The target is an HTH arsR-type domain-containing protein from Subtercola.

Target sequence: MSRGGPQPKMDPALAEVARLLQATPTRMAVLASLNIDGPQTRGELMSRLGLGVGAVQHQLMSLREIGLVVAVPLEEPDRYHRTEYRIASEALIAIYRTLGLGLGLTA

Starting minibinder sequence: SLDEEIRRLEEKAERLLKAIEKVLRESKISKFRRRQYRKLKSRLYRLIRDHRKIDATDNQKMAYIFALEVFVAALSNLLAQVREEARRNA

Structure prediction before any mutation:
């Protein structure tokens, strides 16, 4: 028995990573493309994934807000449509490791 | 030990939060970055609070260590970005 109120139903680390990831098909496609295909502009993601601007923009802003994606200004700062989006590799790797342990894959 | 590593990461995350907060207080920083800070801080503190409620196994402590590393990485990136924005707006 825990020494406090009710135990969380799920491992807190797993629960937090699940909330960060929010693994919808669209979100996973954006994450996978940025990791596999490398840094891309919003337009390149739209073209590569066959997604509309609203869907891609929503995921990019959401992923930036939680620190999984970083927007990098181009060397020409007057061209915001040329902003490249990149995976925060250390954060993504840490999420992967949390999932493995939380799901019992490495225990 | 796992407890020593947990303490180290929690302290590092706290130092990053304080450094980011200092930049936010002293410089003109976008609403987006301020929202990012608040969200990361809220999620981090939820993680810490919830972990303290359990009698964690070693496996749970290891998972917690990796989850803390997600936030350390995210906060390190945020700190760099708010410092860059502050420099541009100075």
């Amino acid at each position: 028995m825990s020494r406090g109120g009710p135990q969380p139903k799920m491992d807190p680390a797993l629960a937090e990573v699940a909330r960060l990831l929010q693994a919808t098909p669209t979100r996973m496609a954006v994450l996978a493309s940025l990791n596999i295909d490398g840094p891309q502009t919003r337009g390149e993601l739209m073209s590569r994934l066959g997604l509309g601007v609203g869907a891609v923009q929503h995921q990019l802003m959401s992923l930036r807000e939680i620190g999984l994606v970083v927007a990098v200004p181009l060397e020409e700062p007057d061209r915001y449509h040329r902003t490249e989006y990149r995976i925060a590799s250390e954060a993504l790797i840490a999420i992967y490791r949390t999932l493995g342990l939380g799901l019992g894959l490495t225990a | 030990s796992l407890d020593e590593e947990i303490r180290r990461l929690e302290e590092k995350a706290e130092r990053l939060l304080k450094a980011i907060e200092k930049v936010l207080r002293e410089s003109k920083i976008s609403k987006f970055r301020r929202r990012q800070y608040r969200k990361l801080k809220s999620r981090l503190y939820r993680l810490i609070r919830d972990h303290r409620k359990i009698d964690a196994t070693d496996n749970q402590k290891m998972a917690y260590i990796f989850a803390l590393e997600v936030f350390v990485a995210a906060l390190s990136n945020l700190l760099a970005q708010v410092r860059e924005e502050a420099r541009r707006n100075a």

All structures and binding effects here are computed estimates, which only experiments could confirm.

Round 1. What happens when the starting binder receives M62->E and A74->I, both in helix 3?

Result: The pair is predicted to stabilize the complex, and this design becomes the template for further mutations. Binder A74 only grazes the target's I66 and G67, whereas isoleucine rests against its G67 and A91, plausibly filling spare room with a hydrophobic side chain. Binder position 62 stays at the fringe of target L101. Binder Q36 gains a hydrogen bond to the backbone of target E65, while binder L40 loses its hold on target I66.

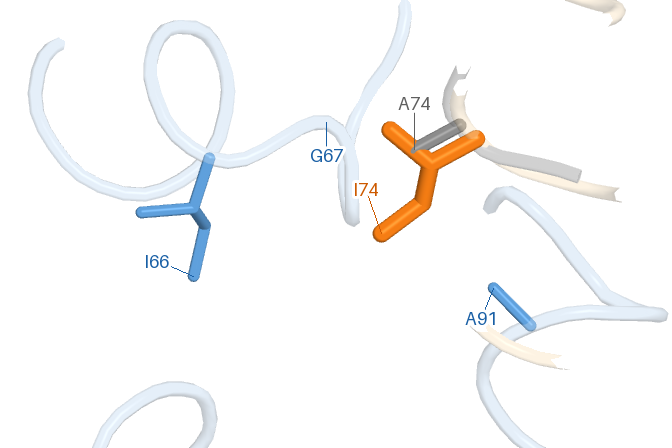
Binder mutation A74->I is shown with the old side chain in gray, the new one in orange, and target I66, G67 and A91 in blue. These views use one predicted model apiece and draw its polar contacts as dashes; the text follows the consensus of the predictions, so the two can differ.

Round 2. How does the template respond to H51->Y in helix 2, with A63->Y and N77->M in helix 3?

Result: The variant is a much poorer predicted binder and is set aside. Binder Y63 reaches target D11 and G102 as well as L101, and binder M77 settles against target V70 and A88, while Y51 remains peripheral. However, binder Q36 and N59 lose hydrogen bonds to the backbone of target E65 and L101, respectively. The added bulk may disturb the fit nearby.

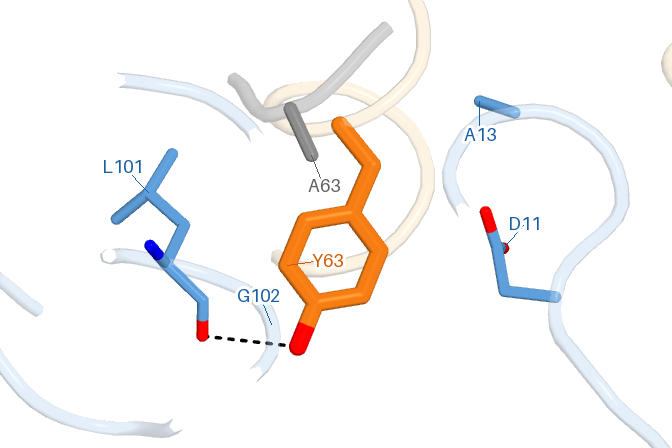
Binder mutation A63->Y is shown with target D11, A13, L101 and G102.

Round 3. What follows from R33->K and R35->Y in helix 2, plus A73->M in helix 3?

Result: By the score, this design is far inferior, so the template stands. Binder K33 no longer sits near the like-charged target R64, but uncharged Y35 cannot keep the arginine's salt bridge to target E65, and binder K39 loses its bridge too. Binder M73 meets the same target residues as alanine, E90 and A91, and may be too large there. No single cause can be isolated.

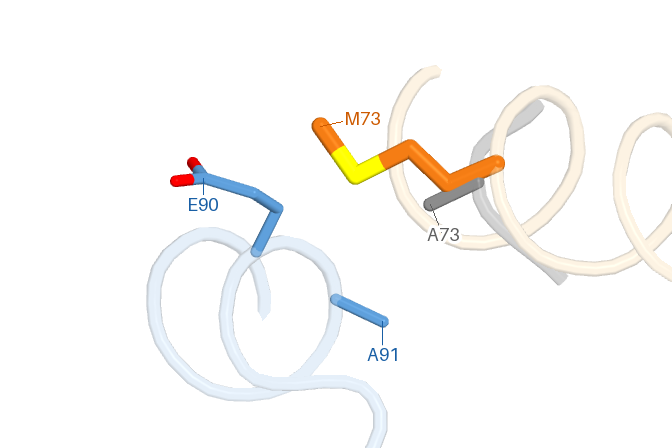
Binder mutation A73->M is shown with target E90 and A91.

Round 4. What do I74->V, E85->T and R88->Y do to helix 3?

Result: They are predicted to destabilize the complex greatly and are dropped. The binder shifts on the target, with the shorter V74 lying against target I66 and I95 instead of G67 and A91. Binder Y88 gives up the arginine's contact with target E75, and T85 only brushes target L74. Isoleucine's extra carbon may help hold the original pose, though the other mutations could also be responsible.

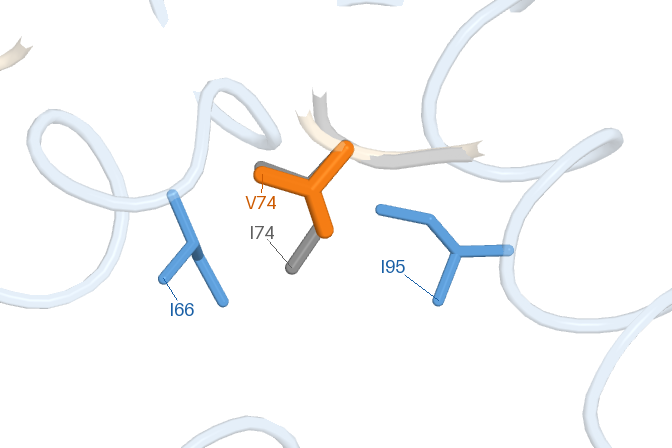
Binder mutation I74->V is shown with target I66 and I95, the old binder laid onto the new pose.

Round 5. How does the binder fare with F32->S and K39->H in helix 2 and E69->K in helix 3?

Result: Predicted binding is about the same, and the template is kept. Serine abandons the binder ring's contacts with target R64 and E65. Binder H39 replaces a salt bridge to target E65 with a hydrogen bond, R35 loses its bridge, and position 69 stays marginal. Those bridges therefore seem dispensable, so their loss probably does not explain round 3 by itself.

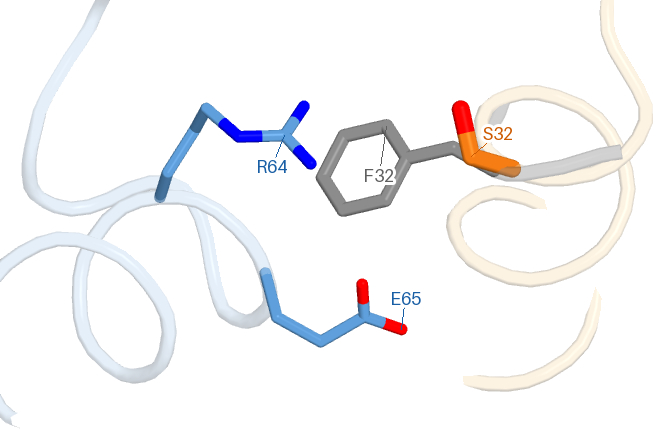
Binder mutation F32->S is shown with target R64 and E65.

Round 6. What is the effect of L40->M in helix 2, I54->T in the following loop and I74->E in helix 3?

Result: A much poorer predicted binder emerges, leaving the template unchanged. Binder E74 keeps contact with target G67 but not A91, and its charge probably suits this nonpolar spot badly. Binder T54 largely lets go of target P12, and M40 only skims the target. Binder R46 also loses its salt bridge to target E16.

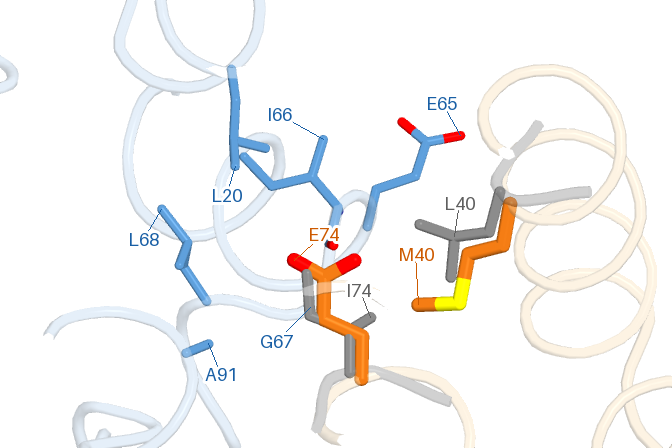
Binder mutations I74->E and L40->M are shown with target L20, E65, I66, G67, L68 and A91.

Round 7. What comes of combining I74->G, N77->Y and R88->F in helix 3?

Result: The combination is far inferior by the score and is discarded. Binder Y77 lies against target V70 and A88 and forms a hydrogen bond with target E90, while F88 leaves target E75. Glycine at binder position 74 has no side chain to reach target A91, and it also tends to weaken helices. Every replacement of I74 has accompanied a large setback, which suggests that isoleucine matters, although none is tested alone.

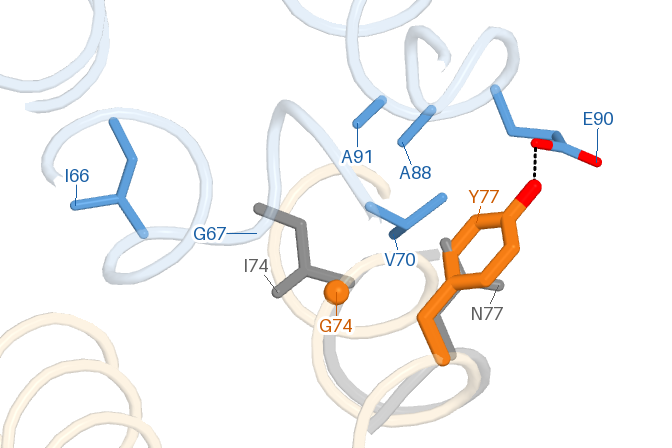
Binder mutations N77->Y and I74->G are shown with target I66, G67, V70, A88, E90 and A91.

Round 8. What happens with Q36->M and R43->H in helix 2, together with F66->Y in helix 3?

Result: This design is a better predicted binder and becomes the new template. Binder H43 exchanges the arginine's salt bridge to target E16 for a hydrogen bond and nestles against target E16, R19 and L20. A mostly neutral ring may sit more comfortably than arginine beside that positive R19. Binder M36 gives up hydrogen bonds to the target backbone but still touches target E65, and Y66 keeps the phenylalanine's contacts with target R97, T98 and L101. Binder L40 regains target I66, and K53 reaches target P8. The credit cannot be divided among the three mutations.

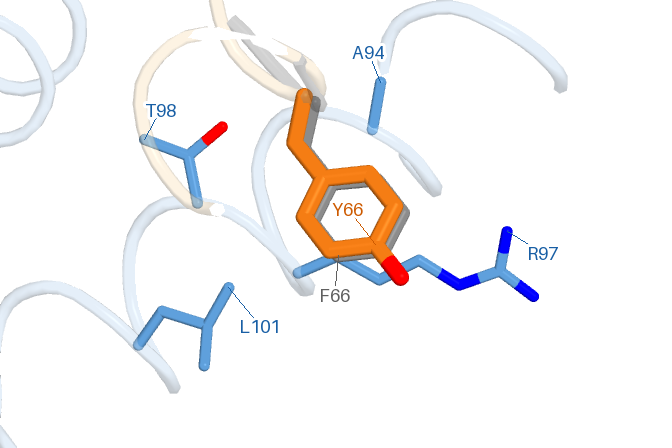
Binder mutation F66->Y is shown with target A94, R97, T98 and L101.

Round 9. How do N59->R, E62->M and Y66->A in helix 3 compare with the new template?

Result: The design is roughly level by the score and is not adopted. Binder A66 still meets target R97 and T98 but loses L101, which binder M62 now covers. Binder R59 bonds to the backbone of target T106 instead of L101, and binder E69 gains a salt bridge to target R97. Either the ring at binder position 66 contributes little or these gains offset its removal.

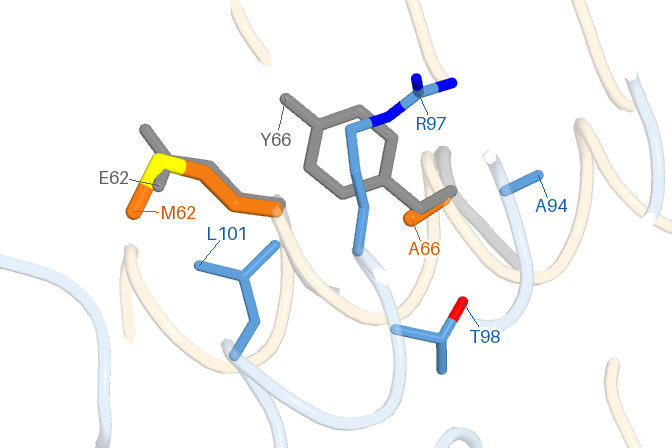
Binder mutations Y66->A and E62->M are shown with target A94, R97, T98 and L101.

Round 10. What does the template make of D50->G in helix 2, with A67->V and E85->K in helix 3?

Result: The mutations are predicted to destabilize the complex strongly and are not kept. Binder V67 adds target V17 to the alanine's contacts with A13 and T98, and K85 forms a hydrogen bond with the backbone of target L74. Binder G50 loses most of its contact with target P8 and P12, and binder H43, R46 and L47 each lose some packing. Valine may wedge the surfaces apart, or glycine may loosen helix 2.

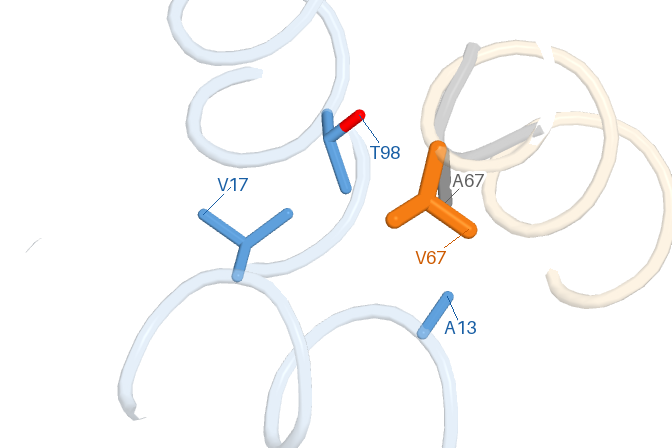
Binder mutation A67->V is shown with target A13, V17 and T98.

Round 11. What results from L47->F in helix 2 and A63->N and E84->Y in helix 3?

Result: The template stays, as this is a far poorer predicted binder. Binder F47 adds target P12 to its contacts, N63 forms a hydrogen bond with target D11, and position 84 still touches target L74. Yet binder H43 loses its hydrogen bond to target E16 and its contact with L20. As in round 2, enlarging binder A63 may strain the fit around it.

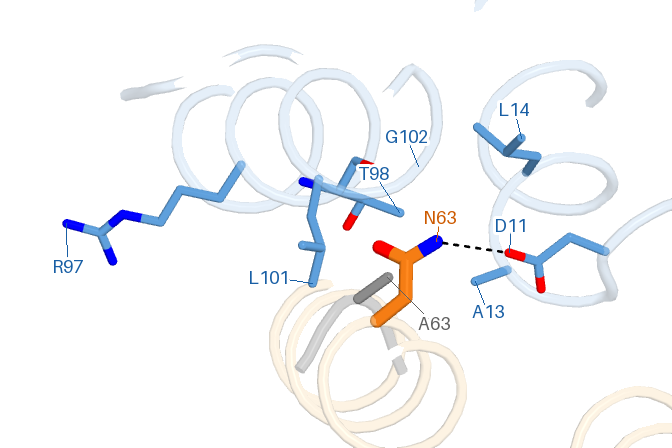
Binder mutation A63->N is shown with target D11, A13, L14, R97, T98, L101 and G102.

Round 12. What about R33->L in helix 2 paired with F71->Q in helix 3?

Result: The pair is inferior by the score and is left behind. Binder Q71 offers target E16 a hydrogen bond but loses the ring's packing against target E16 and L20. Binder L33 leaves the interface, giving up a salt bridge to target E75 and contact with target L74. Losing either the hydrophobic cover or the charge pair could account for the decline.

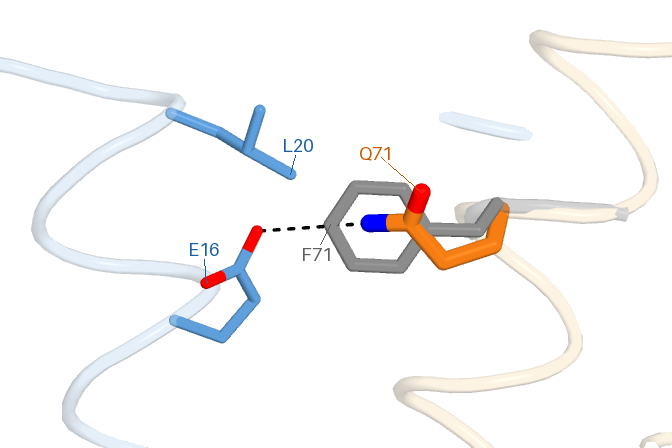
Binder mutation F71->Q is shown with target E16 and L20.

Round 13. What is the effect of K31->R and D50->E in helix 2, plus D55->E in the loop?

Result: Predicted stability hardly changes, and the template remains. All three mutations preserve charge, and binder positions 31 and 55 have no lasting contact with the target. Binder E50 keeps target P12, but it loses target P8, as do binder K53 and I54. Contact with P8 thus appears optional.

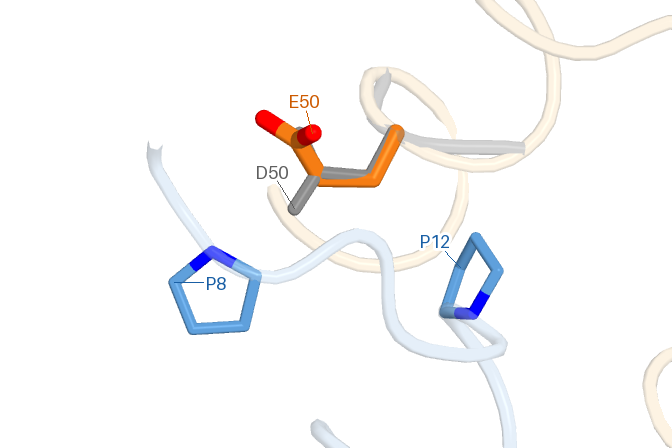
Binder mutation D50->E is shown with target P8 and P12.

Round 14. How does the design fare with L47->V in helix 2 and E62->W and R88->Q in helix 3?

Result: It is a comparable predicted binder and does not replace the template. Binder V47 keeps target E16 while losing A13. Even tryptophan at binder position 62 only grazes target L101, and Q88 gives up just a faint contact with target E75. These positions seem to allow some variation.

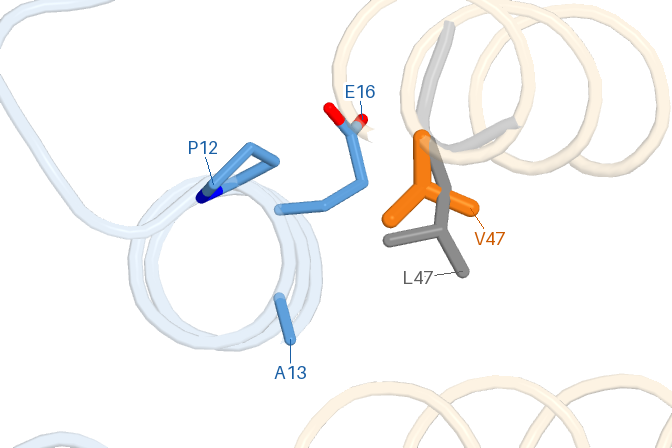
Binder mutation L47->V is shown with target P12, A13 and E16.

Round 15. What follows from S42->K in helix 2 and A67->H in helix 3?

Result: The score finds this variant far inferior, and it is dropped. Binder position 42 makes no lasting target contact in either form, which points toward position 67. There, histidine keeps the backbone hydrogen bond to target T98 but leaves target A13 and presses against E16 and V17. Binder R46 and F71 both lose their packing against target E16, suggesting that the new ring crowds them.

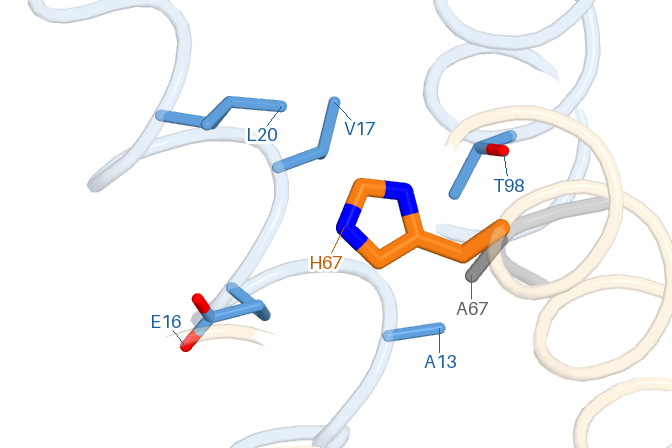
Binder mutation A67->H is shown with target A13, E16, V17, L20 and T98.

Round 16. What do F32->K in helix 2 and E62->Q in helix 3 bring?

Result: They are predicted to destabilize the complex, so the template holds. Binder Q62 moves against target L101, but K32 forfeits the ring's contacts with target M61, R64 and E65 and places a positive charge near that arginine. Since serine was tolerated here in round 5, repulsion is a likelier explanation than loss of the ring alone.

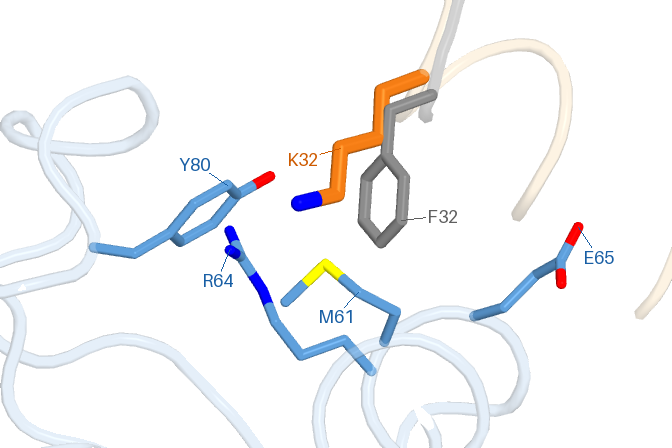
Binder mutation F32->K is shown with target M61, R64, E65 and Y80.

Round 17. How does the template take H51->M in helix 2 and Y66->E in helix 3?

Result: The two designs are about equal by the score, and the template is retained. Binder M51 makes firmer contact with target P12. Binder E66 stays against target R97 and T98 but loses L101, as alanine did in round 9, again suggesting that a ring is not essential here.

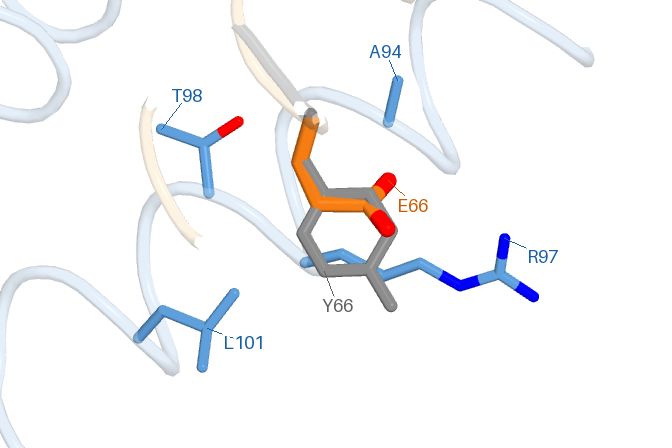
Binder mutation Y66->E is shown with target A94, R97, T98 and L101.

Round 18. What happens when helix 3 carries A67->R and Q81->E?

Result: The variant is a far poorer predicted binder and is not carried forward. Its placement on the target is too uncertain for contacts to be read. In the template, binder Q81 touches target L74, and A67 lies close against target A13 and T98. Arginine probably cannot fit the latter space, in line with the valine and histidine variants.

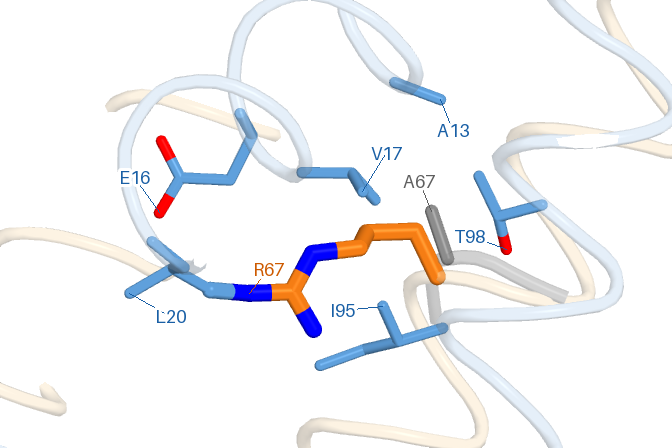
Binder mutation A67->R is shown with target A13, E16, V17, L20, I95 and T98.

Round 19. What is the outcome of H43->F and R46->Y in helix 2, with Y66->I in helix 3?

Result: A large destabilization of the complex is predicted, and the template stays. Binder F43 still touches target R19 and L20 but cannot form a hydrogen bond with E16, and Y46 loses the salt bridge to that same glutamate. Binder I66 trades target L101 for A94. Because binder position 66 has tolerated other changes, depriving target E16 of both polar partners is the likelier cause.

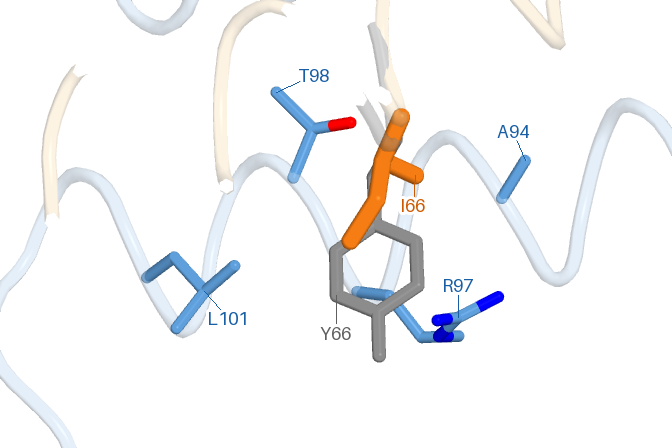
Binder mutation Y66->I is shown with target A94, R97, T98 and L101.

The best design overall is the template from round 8, which carries Q36->M, R43->H, M62->E, F66->Y and A74->I. It is a far better predicted binder than the starting design, and its interface is modelled with confidence.

Final sequence: SLDEEIRRLEEKAERLLKAIEKVLRESKISKFRRRMYRKLKSHLYRLIRDHRKIDATDNQKEAYIYALEVFVAILSNLLAQVREEARRNA

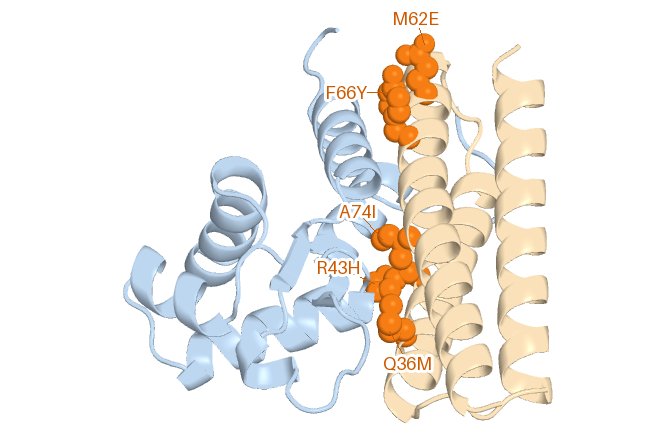
The whole final complex is shown with the target in pale blue, the binder in pale orange, and the side chains that differ from the start as orange spheres.

Although every round mixes mutations, the predictions favor a consistent arrangement. On binder helix 3, they favor isoleucine at 74 against target G67 and A91, and phenylalanine at 71 over target E16 and L20. They favor alanine at binder position 67, close to target A13 and T98, and probably at 63 and 73 as well. On helix 2, they favor polar partners for target E16, with histidine at binder position 43 and arginine at 46. Binder positions 62 and 66 appear more permissive.

The predictions argue against enlarging those alanines, shrinking or charging binder position 74, placing a positive charge at binder position 32 beside target R64, and replacing both polar partners of target E16 with large aromatic side chains.